Recognition of a bacterial dehydratase by an antibody Fv

A phenylalanine at the end of a strand, just before a short threonine-proline loop, was the landmark of this site, and a second phenylalanine lay just beyond the loop. The target was a (3R)-hydroxymyristoyl-(acyl carrier protein) dehydratase from Planctomycetota, possibly one domain of the full protein, and the binder was an antibody Fv. All structures and effects on binding described here came from computational prediction, not from experiments.

Target sequence: MKKAFPSPPEILPHAYPFIMIDKIIKFEEKISIVCIKNVSLNDEYLGGHYQKNTNFPALPQVLVLEAMVQSSGLVLGNTKDKVAYLCLIKEATFEKSVVAGDQLVITSRITQSFTPFYVFEAVATVDSEIASKAVITLSLTIKGTT

Starting Fv sequence: VH: QVQLVQSGAEVKKPGSSVKVSCKASGGNINKYMISWVRQAPGQGLEWMGWIILTLDLINYAQKFQGRVIITADESSNTAYMELNSLKSEDTAVYYCAKSDKEDDDDDDDYSLPPMDIWGQGTMVTVSS VL: DIVLTQTPLSLPVSLGDQASISCRSSQSLLDSNGNNYLHWYLQKPGQSPKLLIYKASNRFSGVPDRFSGSGSGTDFTLKISRVEAEDLGVYFCSQQIPDLPTTFGAGTKLELK

The two are predicted to dock like this:
Amino acid sequence: MKKAFPSPPEILPHAYPFIMIDKIIKFEEKISIVCIKNVSLNDEYLGGHYQKNTNFPALPQVLVLEAMVQSSGLVLGNTKDKVAYLCLIKEATFEKSVVAGDQLVITSRITQSFTPFYVFEAVATVDSEIASKAVITLSLTIKGTT
Amino acid sequence: QVQLVQSGAEVKKPGSSVKVSCKASGGNINKYMISWVRQAPGQGLEWMGWIILTLDLINYAQKFQGRVIITADESSNTAYMELNSLKSEDTAVYYCAKSDKEDDDDDDDYSLPPMDIWGQGTMVTVSS
Amino acid sequence: DIVLTQTPLSLPVSLGDQASISCRSSQSLLDSNGNNYLHWYLQKPGQSPKLLIYKASNRFSGVPDRFSGSGSGTDFTLKISRVEAEDLGVYFCSQQIPDLPTTFGAGTKLELK
């Protein structure tokens, strides 16, 4: 659990190259969120920056999952003073490729909690079809306690 | 009133394993973080790990990683700690302890809750 | 790992004395909301530990008001204003930061002179 993926709050101070969420269209703090990611050529470039592949204009699966993690972190009321650490991802599936021009709609809701830990069910859709699902556990802590 | 009742004392040989149980009564183990802490004779307290059953989340102290297995079973309301490859220096009293948040509406308190109820302890003696 | 250093390791007292126990952390335990993630436990002879003080200064339910905790950041103190016989035992400080291993001080034995 101590080793985690980079969290969205740790990315924010660095000119948002890893902030993937374009828009929040529904939000109930500490309950659920619906986010929008419009997939563009810039996203394909970032996703394939060091592995550019003209045969696959798809957003890499790891970046779809990262968008779902970021959306889940936003449920917790993302602020500058707080750091969300990724603790666990389970039951991740990737049903459909996500390509430039797609609109990724991400719904994330808290299903379980034991503060400071929160479990989310996250679903990403394109054209109302499931592209990805995951169960995500985040830990929320105060920046500077590490 | 919540109580944690642990299994009885055990005498083990080096190289064997022990599984200590911790049954909650008067509460629901799904609401708790259950921590395992040991105390060698004449020594202080040493954290081994914890489980939050409802989150399926487990954390082990690095010292015990690979030798300890912490589990819990909702249907029996019981947590377990199994320590493998026992050595004489594993002779200790093993405690389980629970933590919970009394109130989930404190949005700004991100601390782990303290261990407010402890089991009675289980003496495990490892000797040849 | 966060190291907690308790002083003294042994504290002889007479009943009725004031006692003071120190816990120093190798890292700050203070968050930006003013919470200190430091707890105090008492282990009486032959018993399991019991929670006394949580988050540096909050007495747990049923703990007499002669116990008080203070301090912030790296330096913490537990005081007993008037020691009674039931207060004898070993006092441990502990920290529980969510993404770090839980650690304990070595303990302070409060005992009669």

Residues are numbered sequentially along each chain, without an antibody numbering scheme. In the starting model, heavy-chain Met33, Trp50, Ile52, Leu55, Leu57, Leu112 and Pro113 gathered around target Phe114 and Phe117. Heavy-chain Asp56 formed a salt bridge with target Lys90, while the light chain reached target Tyr85, Pro116 and Ile142. Each candidate was compared with the parent sequence, meaning the best design up to that point.

The first candidate, heavy-chain L57I with L112Y, was predicted to diminish binding. Ile57 kept the leucine's contact with target Phe117 but lost Thr137, and Tyr112 kept target Pro116 but lost Phe117. Heavy-chain Lys101 also left target Thr115. Both replacements could offer nonpolar surface, so the loss probably reflected shape, although the share of each was unknown. Neither was kept.

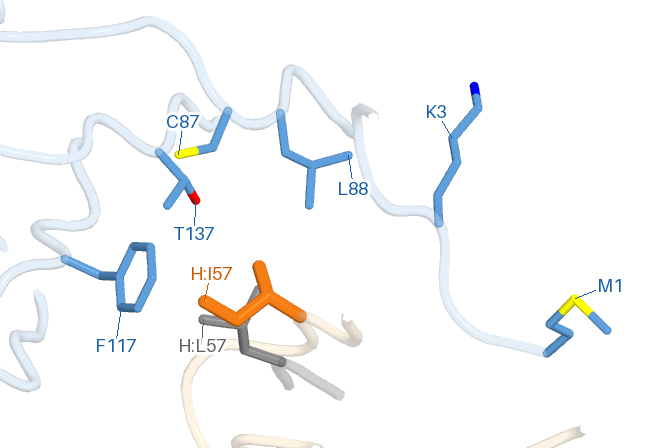
Heavy-chain L57I near target Phe117 and Thr137, with the old side chain in gray, the new one in orange and target residues in blue. Each close-up shows one of several predicted models, with close polar atoms joined by dashes; the text follows the consensus of the predictions, so the two can differ.

Heavy-chain L57V together with light-chain N33W was predicted to diminish binding sharply. Valine, a carbon shorter than leucine, no longer reached target Phe117 and only grazed Thr137. Trp33 lay against target Thr79, Lys80 and Lys82, where the asparagine had made no regular contact. That added surface either failed to compensate or was itself a burden, and the pair was discarded.

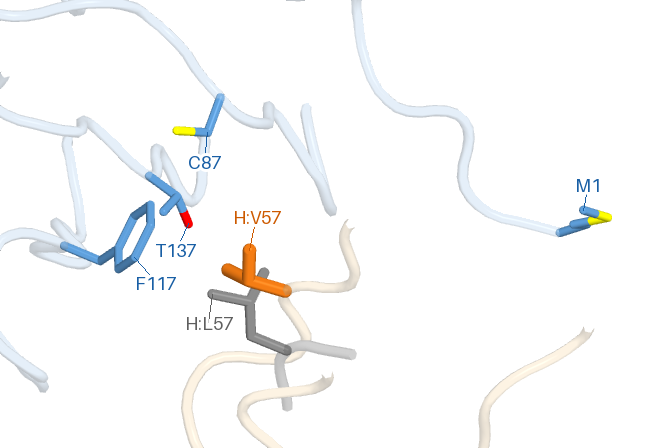
Heavy-chain L57V with target Cys87, Phe117 and Thr137.

With light-chain I97Q and L100D, predicted binding was essentially unchanged. Both original side chains had only brushed target Thr145, and their polar replacements made no lasting contact. This edge apparently contributed little at that stage, and the parent sequence stood.

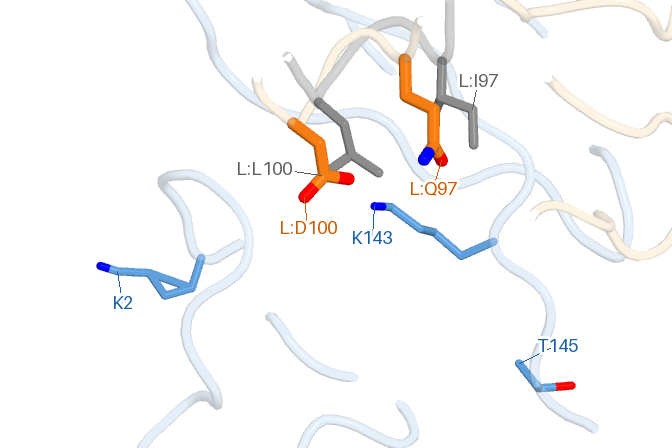
Light-chain I97Q and L100D near target Lys143 and Thr145.

Heavy-chain K101D and light-chain D99G came next, and were predicted to boost binding. Lys101 had simply rested against target Thr115, whereas Asp101 touched Phe114 and hydrogen-bonded to both the backbone and side chain of Thr115. A short carboxylate can accept bonds from a backbone amide and a hydroxyl, which lysine cannot do. Gly99 gave up the aspartate's contact with target Tyr85. The new bonds were a plausible source of the gain, though the mutations were not tested apart. Both entered the parent sequence.

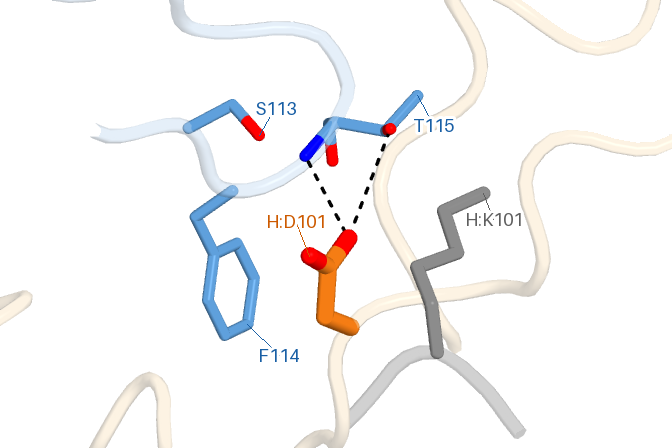
Heavy-chain K101D beside target Ser113, Phe114 and Thr115.

For heavy-chain L55W with P113G, the prediction was greatly diminished binding. Leu55 had fitted against target Gln112, Phe114 and Val119, and Pro113 against Phe114. The candidate could not be placed reliably on the target, so no new contacts could be read. The bulky indole may have crowded the site, or glycine may have loosened CDR-H3. Both mutations were dropped.

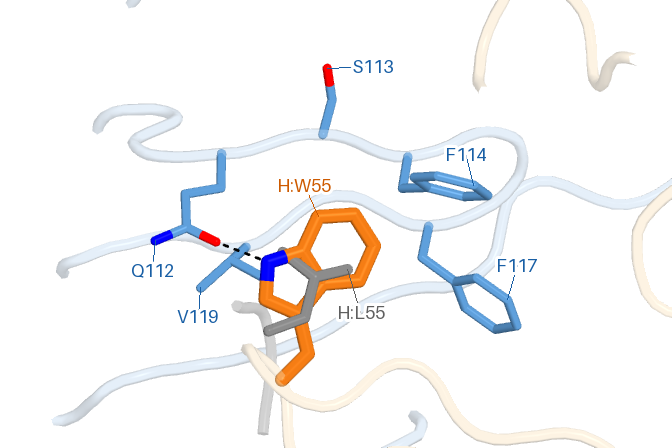
Heavy-chain L55W with target Gln112, Phe114, Phe117 and Val119.

Heavy-chain T54Y, tested alone, left predicted binding about where it was. Threonine had scarcely reached target Gln112, while tyrosine lay against Gln112 and Phe114 and hydrogen-bonded to the backbone of Ser113. The richer contacts did not account for the neutral result, and Thr54 stayed.

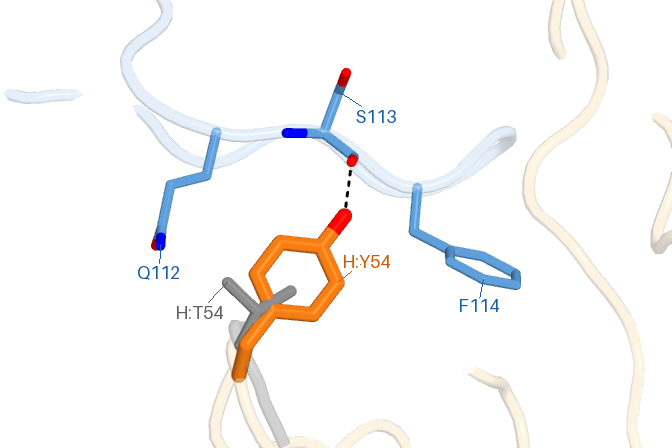
Heavy-chain T54Y beside target Gln112, Ser113 and Phe114.

Pairing heavy-chain L57S with P113Q was predicted to diminish binding. Ser57 traded the leucine's packing against target Phe117 and Thr137 for a hydrogen bond to Thr137, and Gln113 lost the proline's contact with target Phe114. Heavy-chain Leu112 also left Phe117, although heavy-chain Met33 reached it and Asp56 gained contacts with target Lys90. Polar groups seemed a poor exchange for nonpolar cover around the two rings, and the pair was set aside.

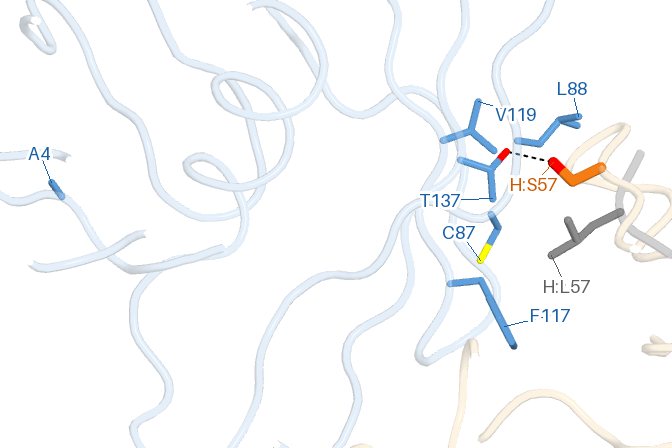
Heavy-chain L57S with target Leu88, Phe117 and Thr137.

The single light-chain mutation Q96A was predicted to boost binding. Neither glutamine nor alanine made a persistent contact with the target, but heavy-chain Tyr110 gained a hydrogen bond to target Lys30 and a contact with Pro116. The effect was presumably indirect, with the smaller side chain perhaps letting the neighboring loops settle differently. Ala96 was carried forward.

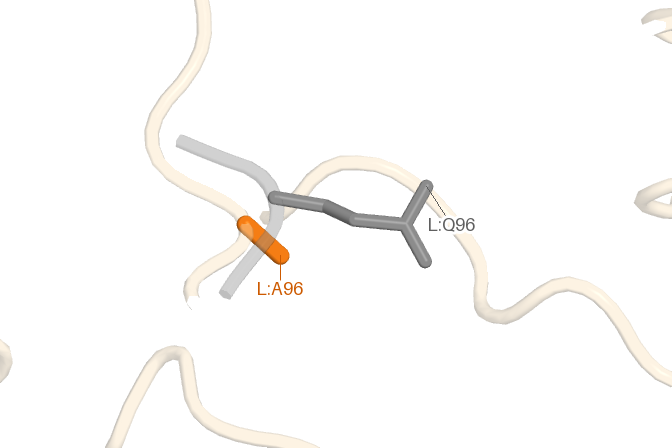
Light-chain Q96A, with no target residue near enough to be drawn.

Heavy-chain L55S combined with Y110Q gave a prediction of severely diminished binding. Ser55 lost the leucine's fit against target Gln112, Ser113, Phe114 and Val119, making only glancing contacts. Tyr110 had bonded to target Lys30 and spanned Lys82, Thr115, Pro116 and Leu140, whereas Gln110 lay against Thr141 and Ile142. The Fv moved on the target, and light-chain Asp31 and Ser32 lost bonds to target Lys82 and Asp81. Removing two sizeable packing surfaces probably unseated it, and the parent sequence was retained.

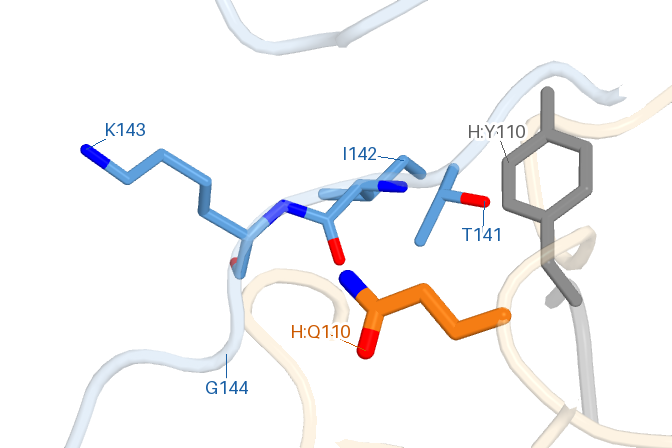
Heavy-chain Y110Q near target Thr141 and Ile142, with the old binder overlaid on the new pose.

Heavy-chain Y110D with the light-chain reversion A96Q was predicted to diminish binding. Asp110 stayed against target Lys82 and Leu140 and formed a salt bridge with Lys82, but lacked the tyrosine's reach to Lys30, Thr115 and Pro116. Gln96 again made no regular contact. Because the reversion undid an earlier gain, the loss could not be assigned to the aspartate alone. Neither change was adopted.

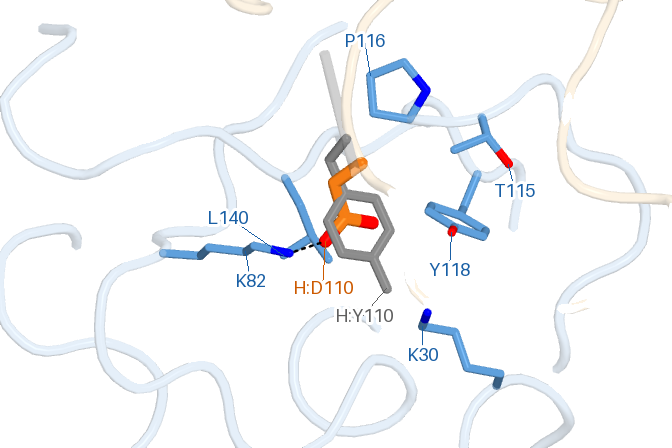
Heavy-chain Y110D among target Lys30, Lys82, Pro116 and Leu140.

Light-chain P98G on its own was predicted to diminish binding. Glycine preserved a backbone hydrogen bond to target Thr141 but lost the proline ring's packing against Pro116 and Thr141. Heavy-chain Tyr110 exchanged target Lys30 and Pro116 for Thr141 and Ile142, and light-chain Asp31 lost its salt bridge with target Lys82. Proline, which was kept, likely supplied both surface and loop rigidity.

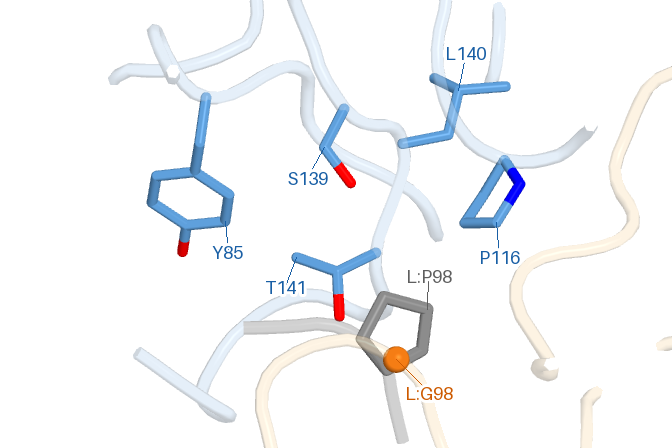
Light-chain P98G with target Pro116, Leu140 and Thr141.

Another candidate joined heavy-chain L57V to D109E, and the model predicted diminished binding. Leu57 by then touched target Leu88, Phe117 and Thr137, of which valine kept only a faint contact with Thr137. Glu109, like the aspartate, merely skimmed target Thr115. The shortened side chain at 57 was therefore the likelier cause, and the parent sequence stood.

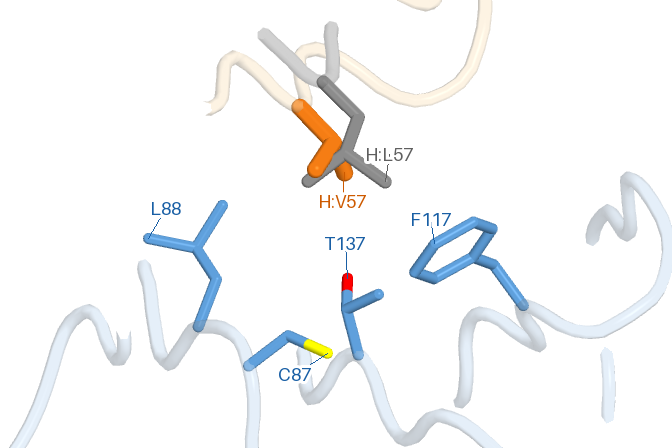
Heavy-chain L57V near target Leu88, Phe117 and Thr137.

Heavy-chain L55I and D103G were together predicted to boost binding. Ile55 kept target Ser113, Phe114 and Val119 and exchanged Gln112 for Phe117, a more natural partner for a hydrocarbon side chain. Gly103 lightly touched target Thr115, where the aspartate had made no stable contact. Next door, heavy-chain Asp104 gained a salt bridge with target Lys30 and hydrogen bonds to Thr115 and Tyr118, perhaps because glycine let this acidic loop bend closer. Either mutation could have carried the gain, and both joined the parent sequence.

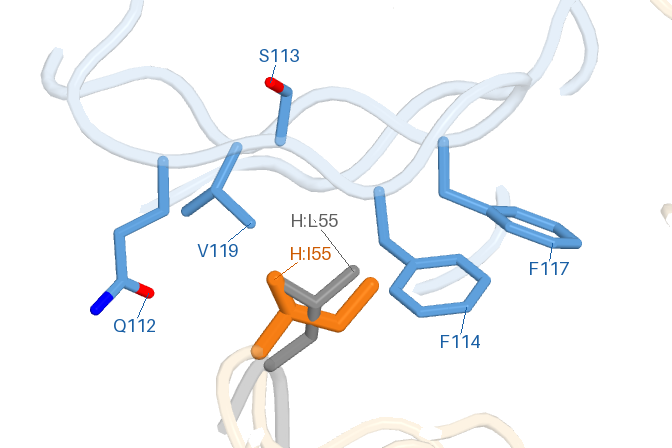
Heavy-chain L55I with target Ser113, Phe114, Phe117 and Val119.

Heavy-chain I52P with the reversion I55L was predicted to diminish binding markedly. Ile52 had touched both target Phe114 and Phe117, but proline reached only Phe114. Leu55 kept the isoleucine's partners and added target Gln112. Farther away, heavy-chain Asp104 and light-chain Asn33 lost hydrogen bonds to target Thr115 and Lys82, respectively. Since leucine had served in earlier parents, distortion of CDR-H2 by proline was the stronger suspect. The pair was rejected.

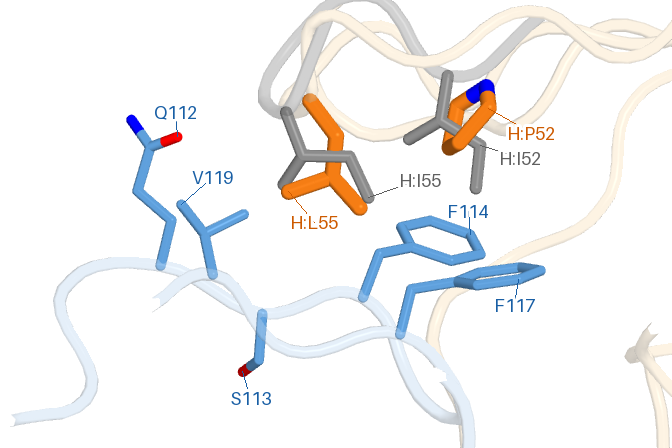
Heavy-chain I52P and I55L beside target Phe114, Phe117 and Val119.

When heavy-chain D101G was combined with light-chain S32V, predicted binding was strongly diminished. Gly101 lost the aspartate's hydrogen bond to the backbone of target Thr115 and hardly touched Phe114. Val32 still lay against target Asp81, but without the serine's hydrogen bonds. Heavy-chain Asp104 also lost its bonds to target Lys30, Thr115 and Tyr118. Polar anchoring appeared to have weakened on both chains, and neither mutation was kept.

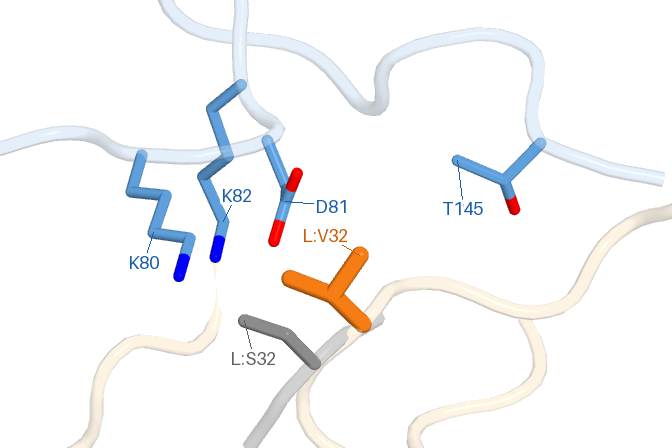
Light-chain S32V near target Lys80, Asp81 and Lys82.

Light-chain Y37W was predicted to diminish binding. Tyrosine had rested against target Ile142, yet the larger tryptophan made no consistent contact. Heavy-chain Tyr110 picked up target Thr141 and Ile142, and heavy-chain Asp101 gained a bond to target Thr115, but heavy-chain Asp104 lost its network with target Lys30, Thr115 and Tyr118. The indole may have displaced CDR-H3, and Tyr37 remained.

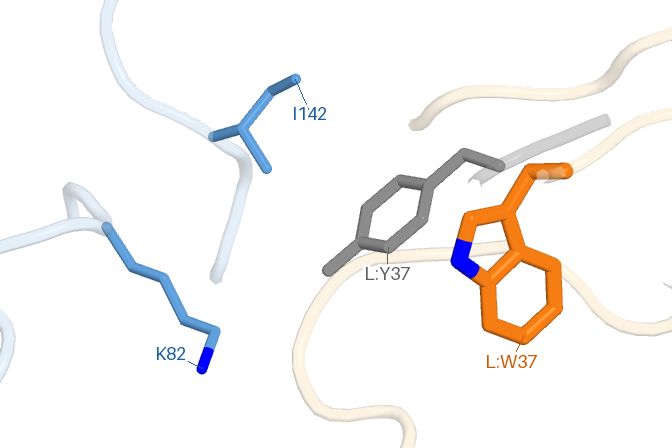
Light-chain Y37W with target Lys82 and Ile142.

Heavy-chain I55M with light-chain D31F was predicted to diminish binding substantially. Met55 kept the isoleucine's contacts and added target Gln112. Asp31 had formed a salt bridge with target Lys82, despite lying near the like-charged Asp81, whereas Phe31 lay against Ile142. The Fv settled in a different position, with heavy-chain Asp108 pairing with Lys82, while heavy-chain Tyr110 and light-chain Ser32 lost bonds to target Lys30 and Asp81. The contacts pointed more to position 31 than to 55, without isolating it. Both mutations were discarded.

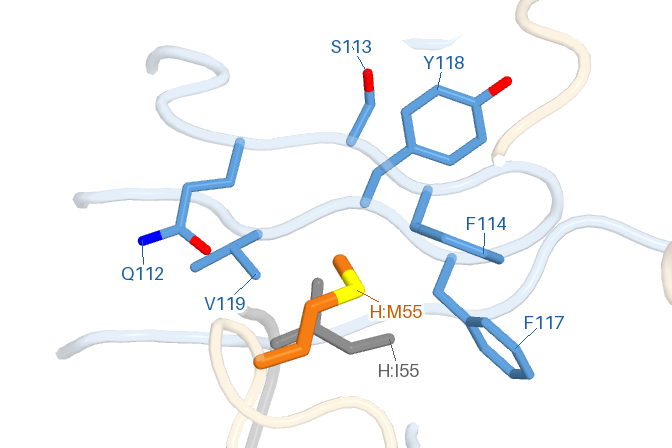
Heavy-chain I55M near target Gln112, Phe114, Phe117 and Val119, with the old binder overlaid on the new pose.

The best design overall carried heavy-chain L55I, K101D and D103G with light-chain Q96A and D99G. Its interface was modelled with confidence, and these mutations were predicted to boost binding greatly over the starting Fv.

Final Fv sequence: VH: QVQLVQSGAEVKKPGSSVKVSCKASGGNINKYMISWVRQAPGQGLEWMGWIILTIDLINYAQKFQGRVIITADESSNTAYMELNSLKSEDTAVYYCAKSDDEGDDDDDDYSLPPMDIWGQGTMVTVSS VL: DIVLTQTPLSLPVSLGDQASISCRSSQSLLDSNGNNYLHWYLQKPGQSPKLLIYKASNRFSGVPDRFSGSGSGTDFTLKISRVEAEDLGVYFCSQAIPGLPTTFGAGTKLELK

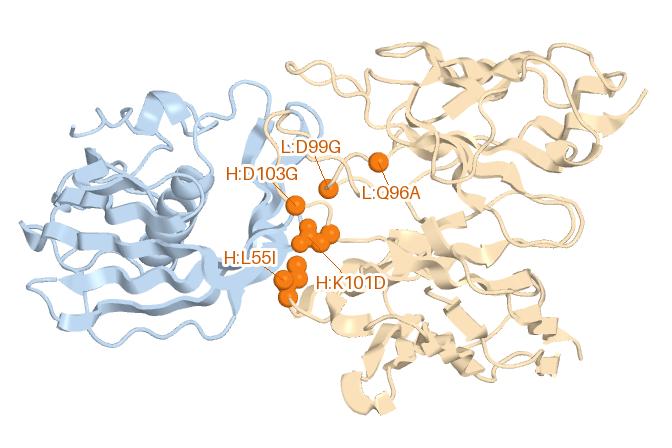
The whole final complex, with the target in pale blue, the Fv in pale orange and side chains that differ from the start as orange spheres.

The predictions favored a close nonpolar fit around target Phe114 and Phe117, supplied by heavy-chain Met33, Trp50, Ile52, Ile55, Leu57 and Leu112, with proline retained at 113. Around target Thr115 they favored hydrogen-bond acceptors, namely heavy-chain Asp101 and Asp104, the latter beside a glycine and also reaching target Lys30 and Tyr118. Heavy-chain Tyr110 offered a broad ring and a hydroxyl across target Lys30, Lys82 and Pro116, and heavy-chain Asp56 paired with target Lys90. On the light chain, the favored residues were Asp31 and Ser32 as polar partners for target Lys82 and Asp81, Tyr37 against target Ile142, Pro98 against target Pro116 and Thr141, and a small alanine at 96.

The clearest things to avoid, each tested alone, were tryptophan at light-chain 37, glycine at light-chain 98 and glutamine in place of light-chain Ala96. Paired mutations also argued against shortening or reshaping heavy-chain Leu57, placing a very large or small polar side chain at heavy-chain 55 or proline at 52, and removing the polar anchors. Extra contact at the rim, as with tyrosine at heavy-chain 54, brought no predicted benefit by itself.